The target is the CCD97-like C-terminal domain-containing protein from Mesangiospermae.

Target sequence: MDATSSVSMESIMERLSHLENLYFPRAQQPSALLPSQRKSILRDLYSRNVPVFLERYGSLLTLEELKEFDTLSDDYEINWHLNHLRSLINPTSEDLKSRSAKVKNRRRAFMDRLMFDGKFFSEESMRDREPYLHHEFVGKFQDQSGRQMSRPGERWSETLLRRAEEAELVEKIRREQQRLGVDEREWVGNERQEEEQEEEEEEEEEEEEDDDEDGKQVNNDKGSLVNERSMGGTSLSAEEMQDRMEQFTHVMQQKFLAGEDDEHFNYSSIDDDVTLDDHWMREATYDAEEKYFADV

Starting minibinder: MQEFLERFFEEALEDGDPNDPFFNDMIKRYYFLFRRIERRFEWDLENGDGDGDEIEREFERELAELAEDLFRFLERFEEYRRRRR

Folding the sequences together gives this model.
């Protein structure tokens, strides 16, 4: 350590001993109430087991304090801890790339749980978050009869709530269509406004809006219009509809991984959660096993 | 190894052990670890700067380590049930 450093191992122990909520193992807690007692415990640990000291308290050290351990870096385990701790404090450009990958991996781990749960990535939930994307991939190829006033088994209050929610979705889609410059005649919901002008525009709209026209069939079972039976160019086969739904799901997964669902999800709850890293997940799994089997 | 684990988890997650929720929870934990290994492998192939052969060797190594941990858990659980029954 050169003479310009005011940091010493003694000053490190002194600073740590005065920290509030400093962790001590349960067996040591009764004898770690005073700073002088804490300092003695810290010194003892450092003298006996530097790797454990760094594992427990290394994250509390500054970059200058970490330099006091450089004389011990010939030890592989100590060197590993020092490199890890320095990368957290002052990351290189490669460290920043690694952190971006870690955040993406944490999001993937959590996304797997959300996919397994089946709620956040259900069609209904994804549609509520991104009505326009749902419309573009899936909704515009679905039968419009599902918007009927009443459904079998549905109570009056449920029908009104459902219709209000659908109207809200339609309005969101129209706003995005307007923002993107979509032709106003193609906006969702304008079929009613066009019924009075229908005769003048039927020829020009057949190629764009015939896919659901005279399908003559209520899509009461998504995919019930199978490719084997119907060659109508106005409807998609069950396989084609499934393909569209998979594409929509993939797009929504990519949006989640990119952090674009922040209006519906708190990313800070997972992006900084080290327990989602593979190492910590393996440790938690091992700890659960040991806890369970300890009662043999 | 990958195909074996895929089939194992497909059956284990579907059929579970109805008498032991801990077993089912542990199977779910190992499944999520397996999926993460797969996703990192896919990502490294598409976006990594590494050698493709090294990426594949790392993938196989990670799968082997997971399989060892899974098999060790299964053996301990079988022994635990045998002693209790």
């Amino acid at each position: 350590m050169d003479a310009t450093s005011s940091v010493s191992m003694e000053s490190i122990m002194e600073r740590l001993s005065h920290l509030e909520n400093l962790y001590f193992p349960r067996a040591q807690q009764p004898s770690a109430l005073l700073p002088s007692q804490r300092k003695s415990i810290l010194r003892d640990l450092y003298s006996r087991n530097v790797p454990v000291f760094l594992e427990r308290y290394g994250s509390l050290l500054t970059l200058e304090e970490l330099k006091e351990f450089d004389t011990l870096s010939d030890d592989y385990e100590i060197n590993w801890h020092l490199n890890h701790l320095r990368s957290l404090i002052n990351p290189t450009s490669e460290d920043l790339k690694s952190r971006s990958a870690k955040v993406k991996n944490r999001r993937r781990a959590f996304m797997d749980r959300l996919m397994f749960d089946g709620k956040f990535f259900s069609e209904e939930s994804m549609r509520d978050r991104e009505p326009y994307l749902h419309h573009e991939f899936v909704g515009k190829f679905q039968d419009q009869s599902g918007r009927q006033m009443s459904r079998p088994g549905e109570r009056w209050s449920e029908t009104l709530l459902r219709r209000a929610e659908e109207a809200e979705l339609v309005e969101k889609i129209r706003r995005e269509q307007q923002r993107l410059g979509v032709d106003e005649r193609e906006w969702v919901g304008n079929e009613r406004q066009e019924e009075e002008q229908e005769e003048e525009e039927e020829e020009e709209e057949e190629e764009e809006e015939d896919d659901d026209e005279d399908g003559k069939q209520v899509n009461n079972d998504k995919g019930s219009l199978v490719n084997e039976r119907s060659m109508g160019g106005t409807s998609l086969s069950a396989e084609e509809m499934q393909d569209r739904m998979e594409q929509f799901t993939h797009v929504m997964q990519q949006k989640f991984l990119a952090g674009e669902d922040d209006e519906h999800f708190n990313y800070s709850s997972i992006d900084d959660d080290v327990t989602l890293d593979d190492h910590w997940m393996r440790e938690a799994t091992y700890d659960a096993e040991e806890k369970y089997f300890a009662d043999v | 190894m990958q195909e074996f684990l895929e089939r194992f988890f497909e059956e284990a997650l579907e059929d579970g052990d109805p008498n032991d929720p801990f077993f089912n929870d542990m199977i779910k934990r190992y499944y999520f670890l397996f999926r993460r290994i797969e996703r990192r492998f896919e990502w490294d192939l598409e976006n990594g700067d590494g050698d493709g052969d090294e990426i594949e060797r790392e993938f196989e190594r990670e799968l082997a380590e997971l399989a060892e941990d899974l098999f060790r858990f299964l053996e301990r659980f079988e022994e635990y049930r045998r002693r209790r029954r």

None of these binders has been made or tested, so every structure and binding effect is a prediction.

Step 1 changes the binder's leucine 13 to tyrosine and arginine 29 to proline, and the pair comes out behind in the prediction. Neither this variant nor the start docks reliably, so contacts cannot explain why. Proline may disrupt helix 2, though the change in helix 1 could also matter.

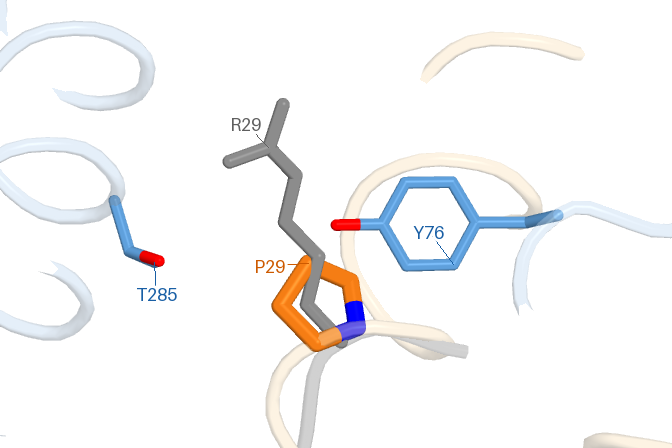
Arginine 29 to proline is overlaid near target Tyr76 and Thr285, with the old side chain gray, the new orange and target residues blue. Only one of the repeated predictions is pictured each time, with dashes for its possible hydrogen bonds; the text counts only contacts that most of the models share.

Step 2 changes glutamine 2 to serine and phenylalanine 32 to methionine. Predicted affinity increases, making this the running best. A defined complex emerges, with Met32 on helix 2 against target Tyr76, Glu77 and Trp80, while Ser2 on helix 1 makes no lasting contact. Flexible methionine may fit this aromatic patch better than a rigid ring, but neither change is tried alone.

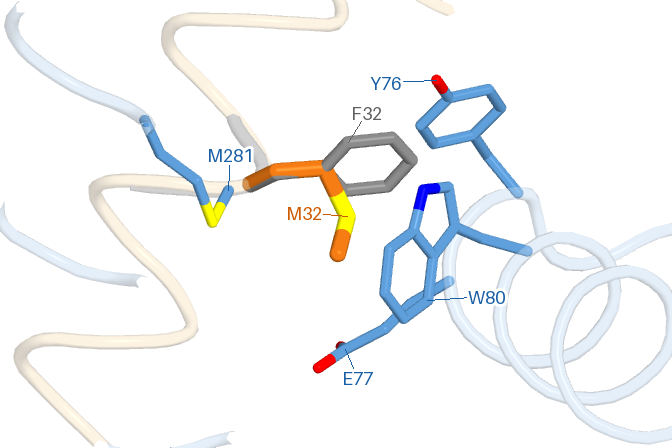
Phenylalanine 32 to methionine is overlaid beside target Tyr76, Glu77 and Trp80.

In step 3, changing methionine 26 to leucine on helix 2 is predicted to impair binding. Met26 rests against target Thr285 and Glu289, and with leucine the placement of the binder becomes uncertain. The shorter, branched side chain may follow that surface less well.

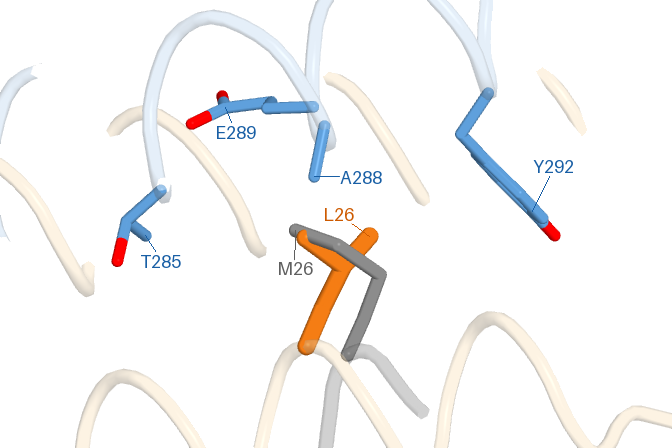
Methionine 26 to leucine is shown with target Thr285, Ala288, Glu289 and Tyr292.

Step 4, arginine 81 to valine on helix 3, leaves the design less likely to bind, by the model. Arg81 has no stable partner on the target, so contacts do not explain why reliable docking is lost. Valine's low helix propensity is one possible cause.

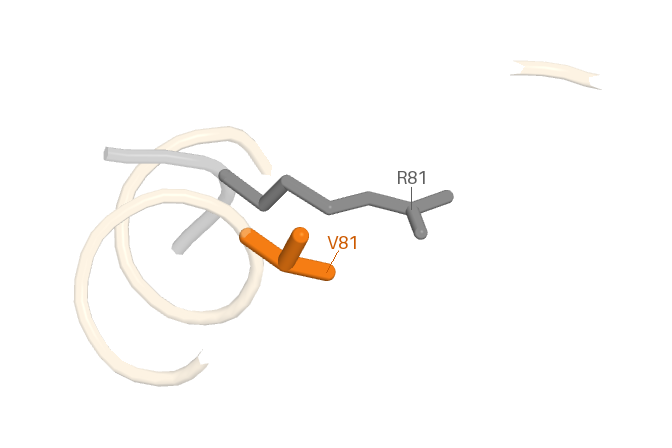
Arginine 81 to valine is shown with no target residue nearby.

Step 5 combines arginine 29 to methionine with glutamate 46 to glutamine, both on helix 2, and predicted affinity decreases. Arg29 lies against target Thr285, while Glu46 touches target Pro25, shares a backbone hydrogen bond with Ala27 and forms a salt bridge with Arg56. The variant has no clear binding mode, and either lost charge could be responsible.

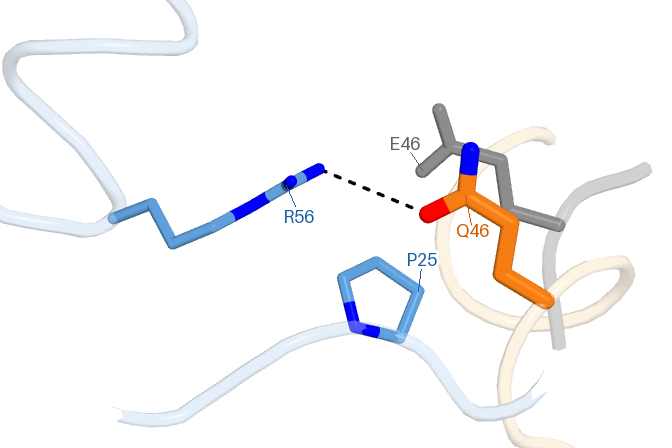
Glutamate 46 to glutamine appears beside target Pro25 and Arg56.

Step 6 changes arginine 39 to tyrosine on helix 2, which is predicted to boost binding greatly and gives a new running best. Arginine contacts only target Val52. Tyrosine nestles against Pro51, Val52, Glu55 and His81 and hydrogen-bonds to Glu77 and His81, suggesting that this partly polar site suits a ring tipped with a hydroxyl. Binder Tyr31 also gains target Glu77 as a partner and binder Trp43 gains Pro25, although binder Tyr80 loses its hydrogen bond to target Tyr292.

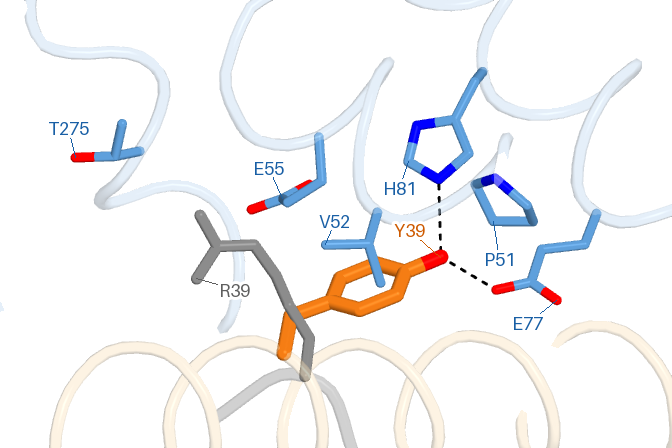
Arginine 39 to tyrosine is shown among target Pro51, Val52, Glu55, Glu77 and His81.

With arginine 35 to histidine and glutamate 42 to serine, both on helix 2, step 7 comes out far behind in the prediction. Arg35 forms a salt bridge with target Glu77, whereas Glu42 only grazes target Val52 and Arg56. The variant cannot be placed reliably, perhaps because the shorter, mostly neutral histidine cannot sustain that bridge.

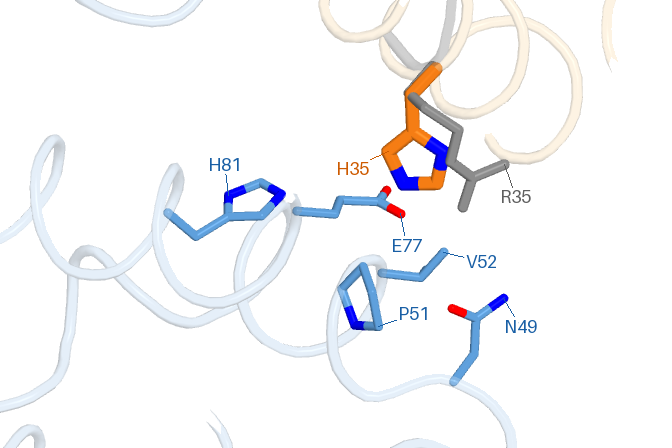
Arginine 35 to histidine is overlaid near target Val52, Glu77 and His81.

Step 8 changes glutamate 65 to alanine and phenylalanine 73 to alanine on helix 3. Predicted affinity decreases sharply, and the complex becomes ill-defined. Glu65 only brushes target Arg282, but Phe73 lies against target Glu289 and Phe293, so lost aromatic packing seems the likelier cause.

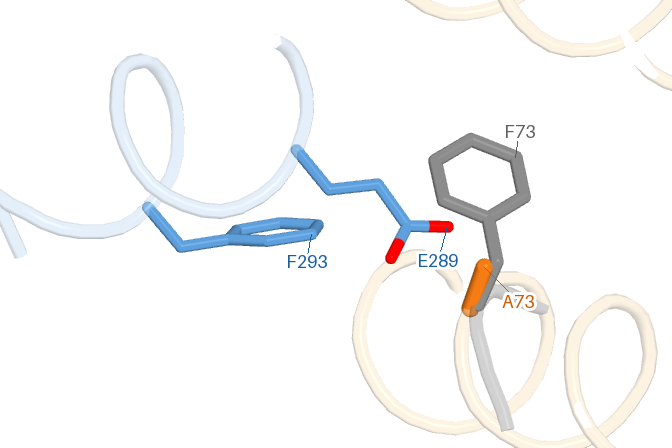
Phenylalanine 73 to alanine is overlaid beside target Glu289 and Phe293.

In step 9, tyrosine 30 to leucine and tyrosine 80 to glycine are together predicted to diminish binding greatly. Tyr30 on helix 2 touches target Thr285 and hydrogen-bonds to Glu289, while Tyr80 on helix 3 covers target Tyr292, Phe293 and Val296. Leucine lacks the hydroxyl and glycine has no side chain, and either loss might explain why no dependable docking remains.

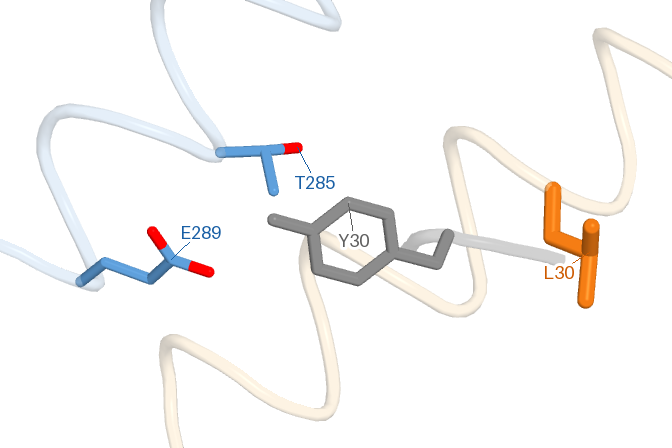
Tyrosine 30 to leucine is overlaid near target Thr285 and Glu289.

Step 10 changes arginine 36 to glutamine and glutamate 46 to methionine on helix 2, and the design is far less likely to bind, by the model. Arg36's salt bridges to target Glu55 and Asp278 vanish, as do Glu46's contacts. The binder shifts, bringing Gln36 to the backbone of target Asn105 and Met32 to target Asp112 and Arg113. The charge pairs probably help hold the helix in register.

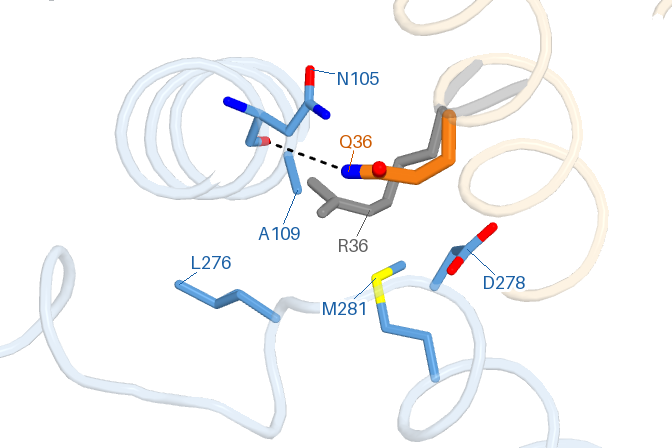
Arginine 36 to glutamine is overlaid near target Asn105, Asp278 and Met281.

Step 11 pairs glutamate 46 to glutamine with leucine 66 to valine. Predicted affinity is about unchanged, and the running best stays. Gln46 still contacts target Pro25 and Ala27, and a hydrogen bond to Arg56 replaces the salt bridge, so a neutral polar group may suffice here. On helix 3, Val66 skims target Arg282 as leucine does, while Glu65 gains a salt bridge to it that could mask a cost.

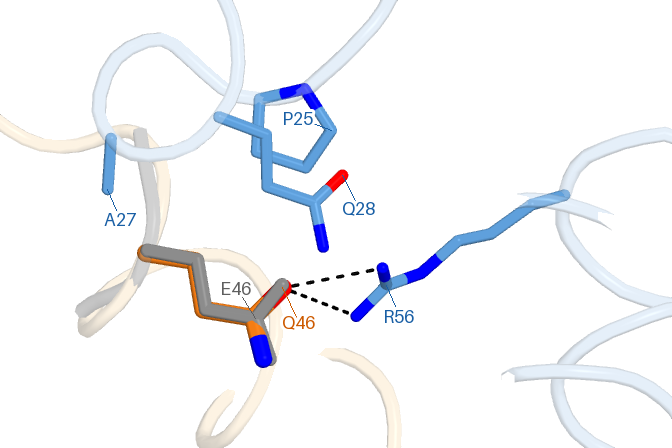
Glutamate 46 to glutamine is shown with target Pro25, Ala27, Gln28 and Arg56.

Step 12, tyrosine 30 to leucine with glutamate 65 to aspartate, is predicted to impair binding severely. The binder again has no settled position. Losing Tyr30's hydrogen bond to target Glu289 is a plausible link with step 9, but position 65 also changes in step 8, so the cause remains open.

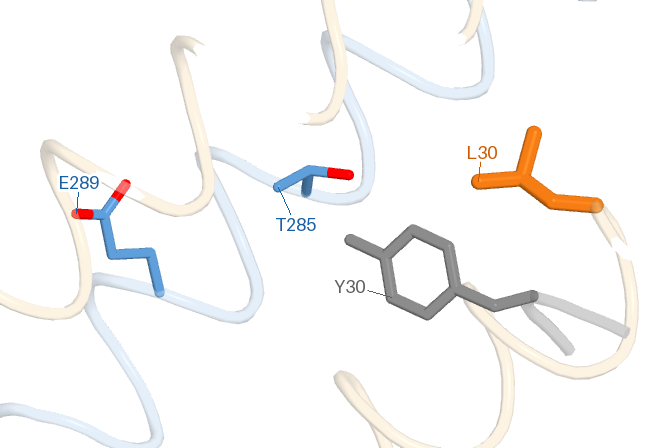
Tyrosine 30 to leucine appears beside target Thr285 and Glu289.

Step 13 changes phenylalanine 22 to leucine and asparagine 47 to leucine, at opposite ends of helix 2, and comes out behind in the prediction. Leu22 keeps target Tyr292 but loses Ala288. Leu47 still touches target Tyr23 but gives up Pro25 and the hydrogen bonds to Tyr23 and the Arg26 backbone, bonds a hydrocarbon side chain cannot make. Binder Trp43 and Glu46 also lose contacts, suggesting that this end loosens.

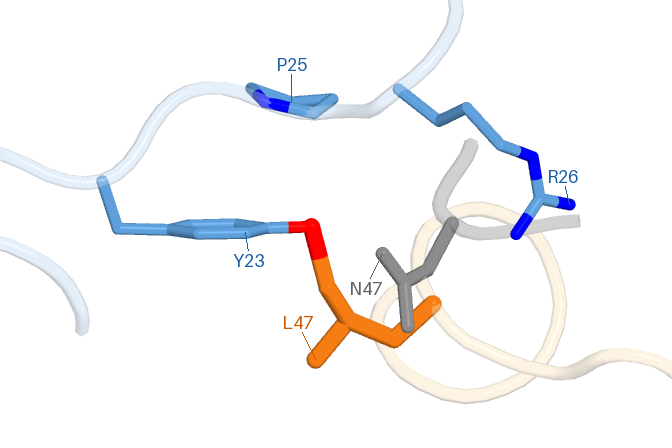
Asparagine 47 to leucine is shown with target Tyr23, Pro25 and Arg26.

In step 14, arginine 29 to glutamine is predicted to diminish binding. Packing against target Thr285 gives way to a hydrogen bond with it, and binder Tyr30 gains packing against target Glu289. These contacts do not explain the decline, though arginine's length or charge may matter.

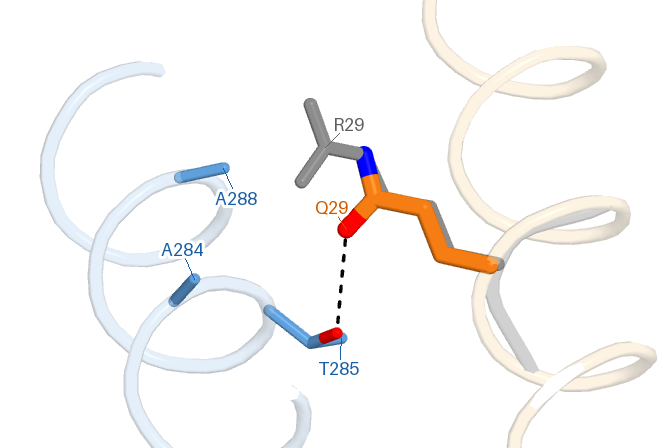
Arginine 29 to glutamine appears near target Ala284, Thr285 and Ala288.

Step 15 changes lysine 28 to valine and tryptophan 43 to tyrosine on helix 2, and predicted affinity decreases steeply. Lys28 leans on target Tyr76, and Trp43 spans target Tyr23, Pro25 and Arg56. In the variant the binder moves, with Val28 meeting target Phe116 and Tyr43 meeting target Ala101. The smaller side chains may offer too little surface to hold the earlier arrangement.

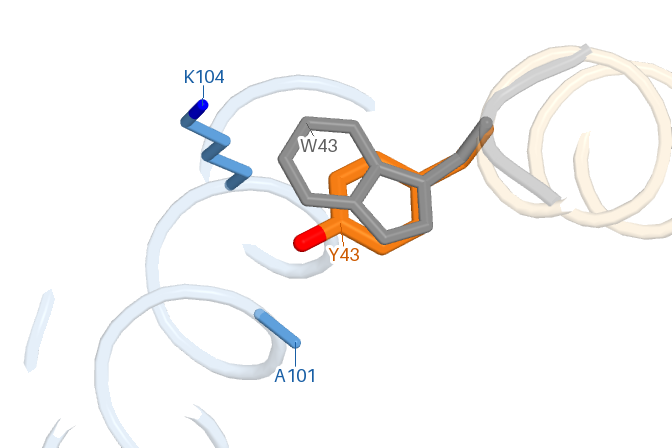
Tryptophan 43 to tyrosine is overlaid near target Ala101 and Lys104.

After step 16 changes arginine 76 to histidine and arginine 83 to lysine on helix 3, the design is less likely to bind, by the model. His76 stays against target Phe293 but lacks the salt bridge to Glu290, and Lys83 loses a glancing contact with target Val296. The missing bridge may outweigh binder Asp69's new contacts with target Tyr286.

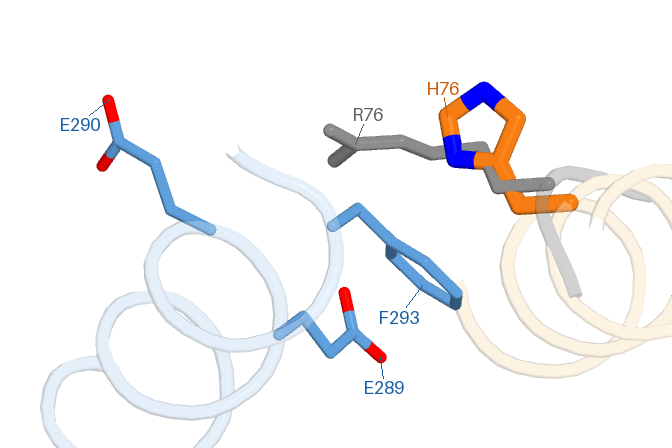
Arginine 76 to histidine is shown with target Glu289, Glu290 and Phe293.

Step 17, arginine 35 to lysine with asparagine 47 to aspartate, is predicted to improve binding and becomes the running best. Lys35 preserves the salt bridge to target Glu77, and Asp47 preserves the hydrogen bonds to target Tyr23 and the Arg26 backbone. Elsewhere, binder Leu33 gains contact with target Thr285, and binder Glu65 a backbone hydrogen bond to target Arg282. Aspartate's charge may suit nearby Arg26, but the two changes cannot be separated.

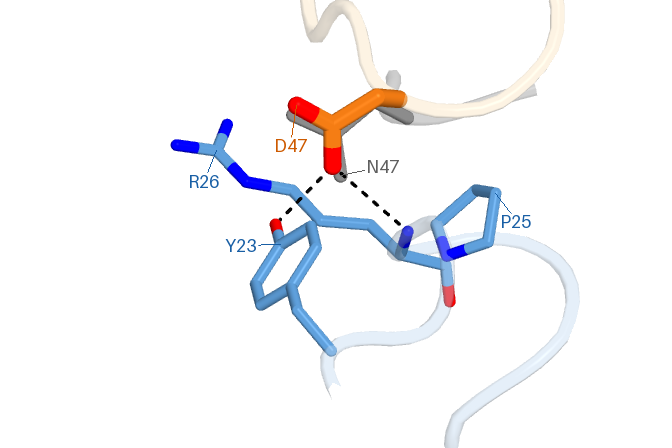
Asparagine 47 to aspartate appears beside target Tyr23, Pro25 and Arg26.

The best design overall carries Ser2, Met32, Lys35, Tyr39 and Asp47, and comes out far ahead of the start in the prediction, with a confidently modelled interface.

Final minibinder: MSEFLERFFEEALEDGDPNDPFFNDMIKRYYMLFKRIEYRFEWDLEDGDGDGDEIEREFERELAELAEDLFRFLERFEEYRRRRR

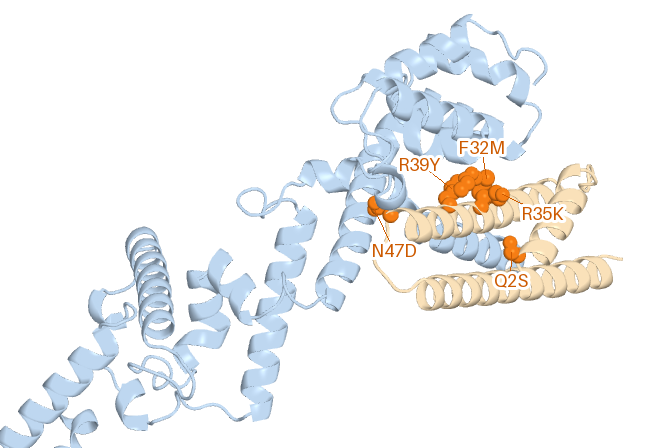
The whole complex is shown with the target pale blue, the binder pale orange and side chains that differ from the start as orange spheres.

Against this target, the predictions favor an interface carried by helix 2 and supported by helix 3. The clearest preference is tyrosine at binder position 39, which combines packing with hydrogen bonds to target Glu77 and His81. Single changes also favor Met26 over leucine, Arg29 over glutamine and, away from the interface, Arg81 over valine.

Paired changes give more tentative guidance. They favor methionine at binder position 32 and positive side chains at 35, 36 and 76, facing target Glu77, Glu55 with Asp278, and Glu290 respectively. They also favor hydrogen-bonding side chains at binder positions 46 and 47, and keeping the aromatic Phe22, Tyr30, Trp43, Phe73 and Tyr80. By the model, the changes to avoid are those that shrink these rings, remove those positive charges or put nonpolar side chains at 46 and 47.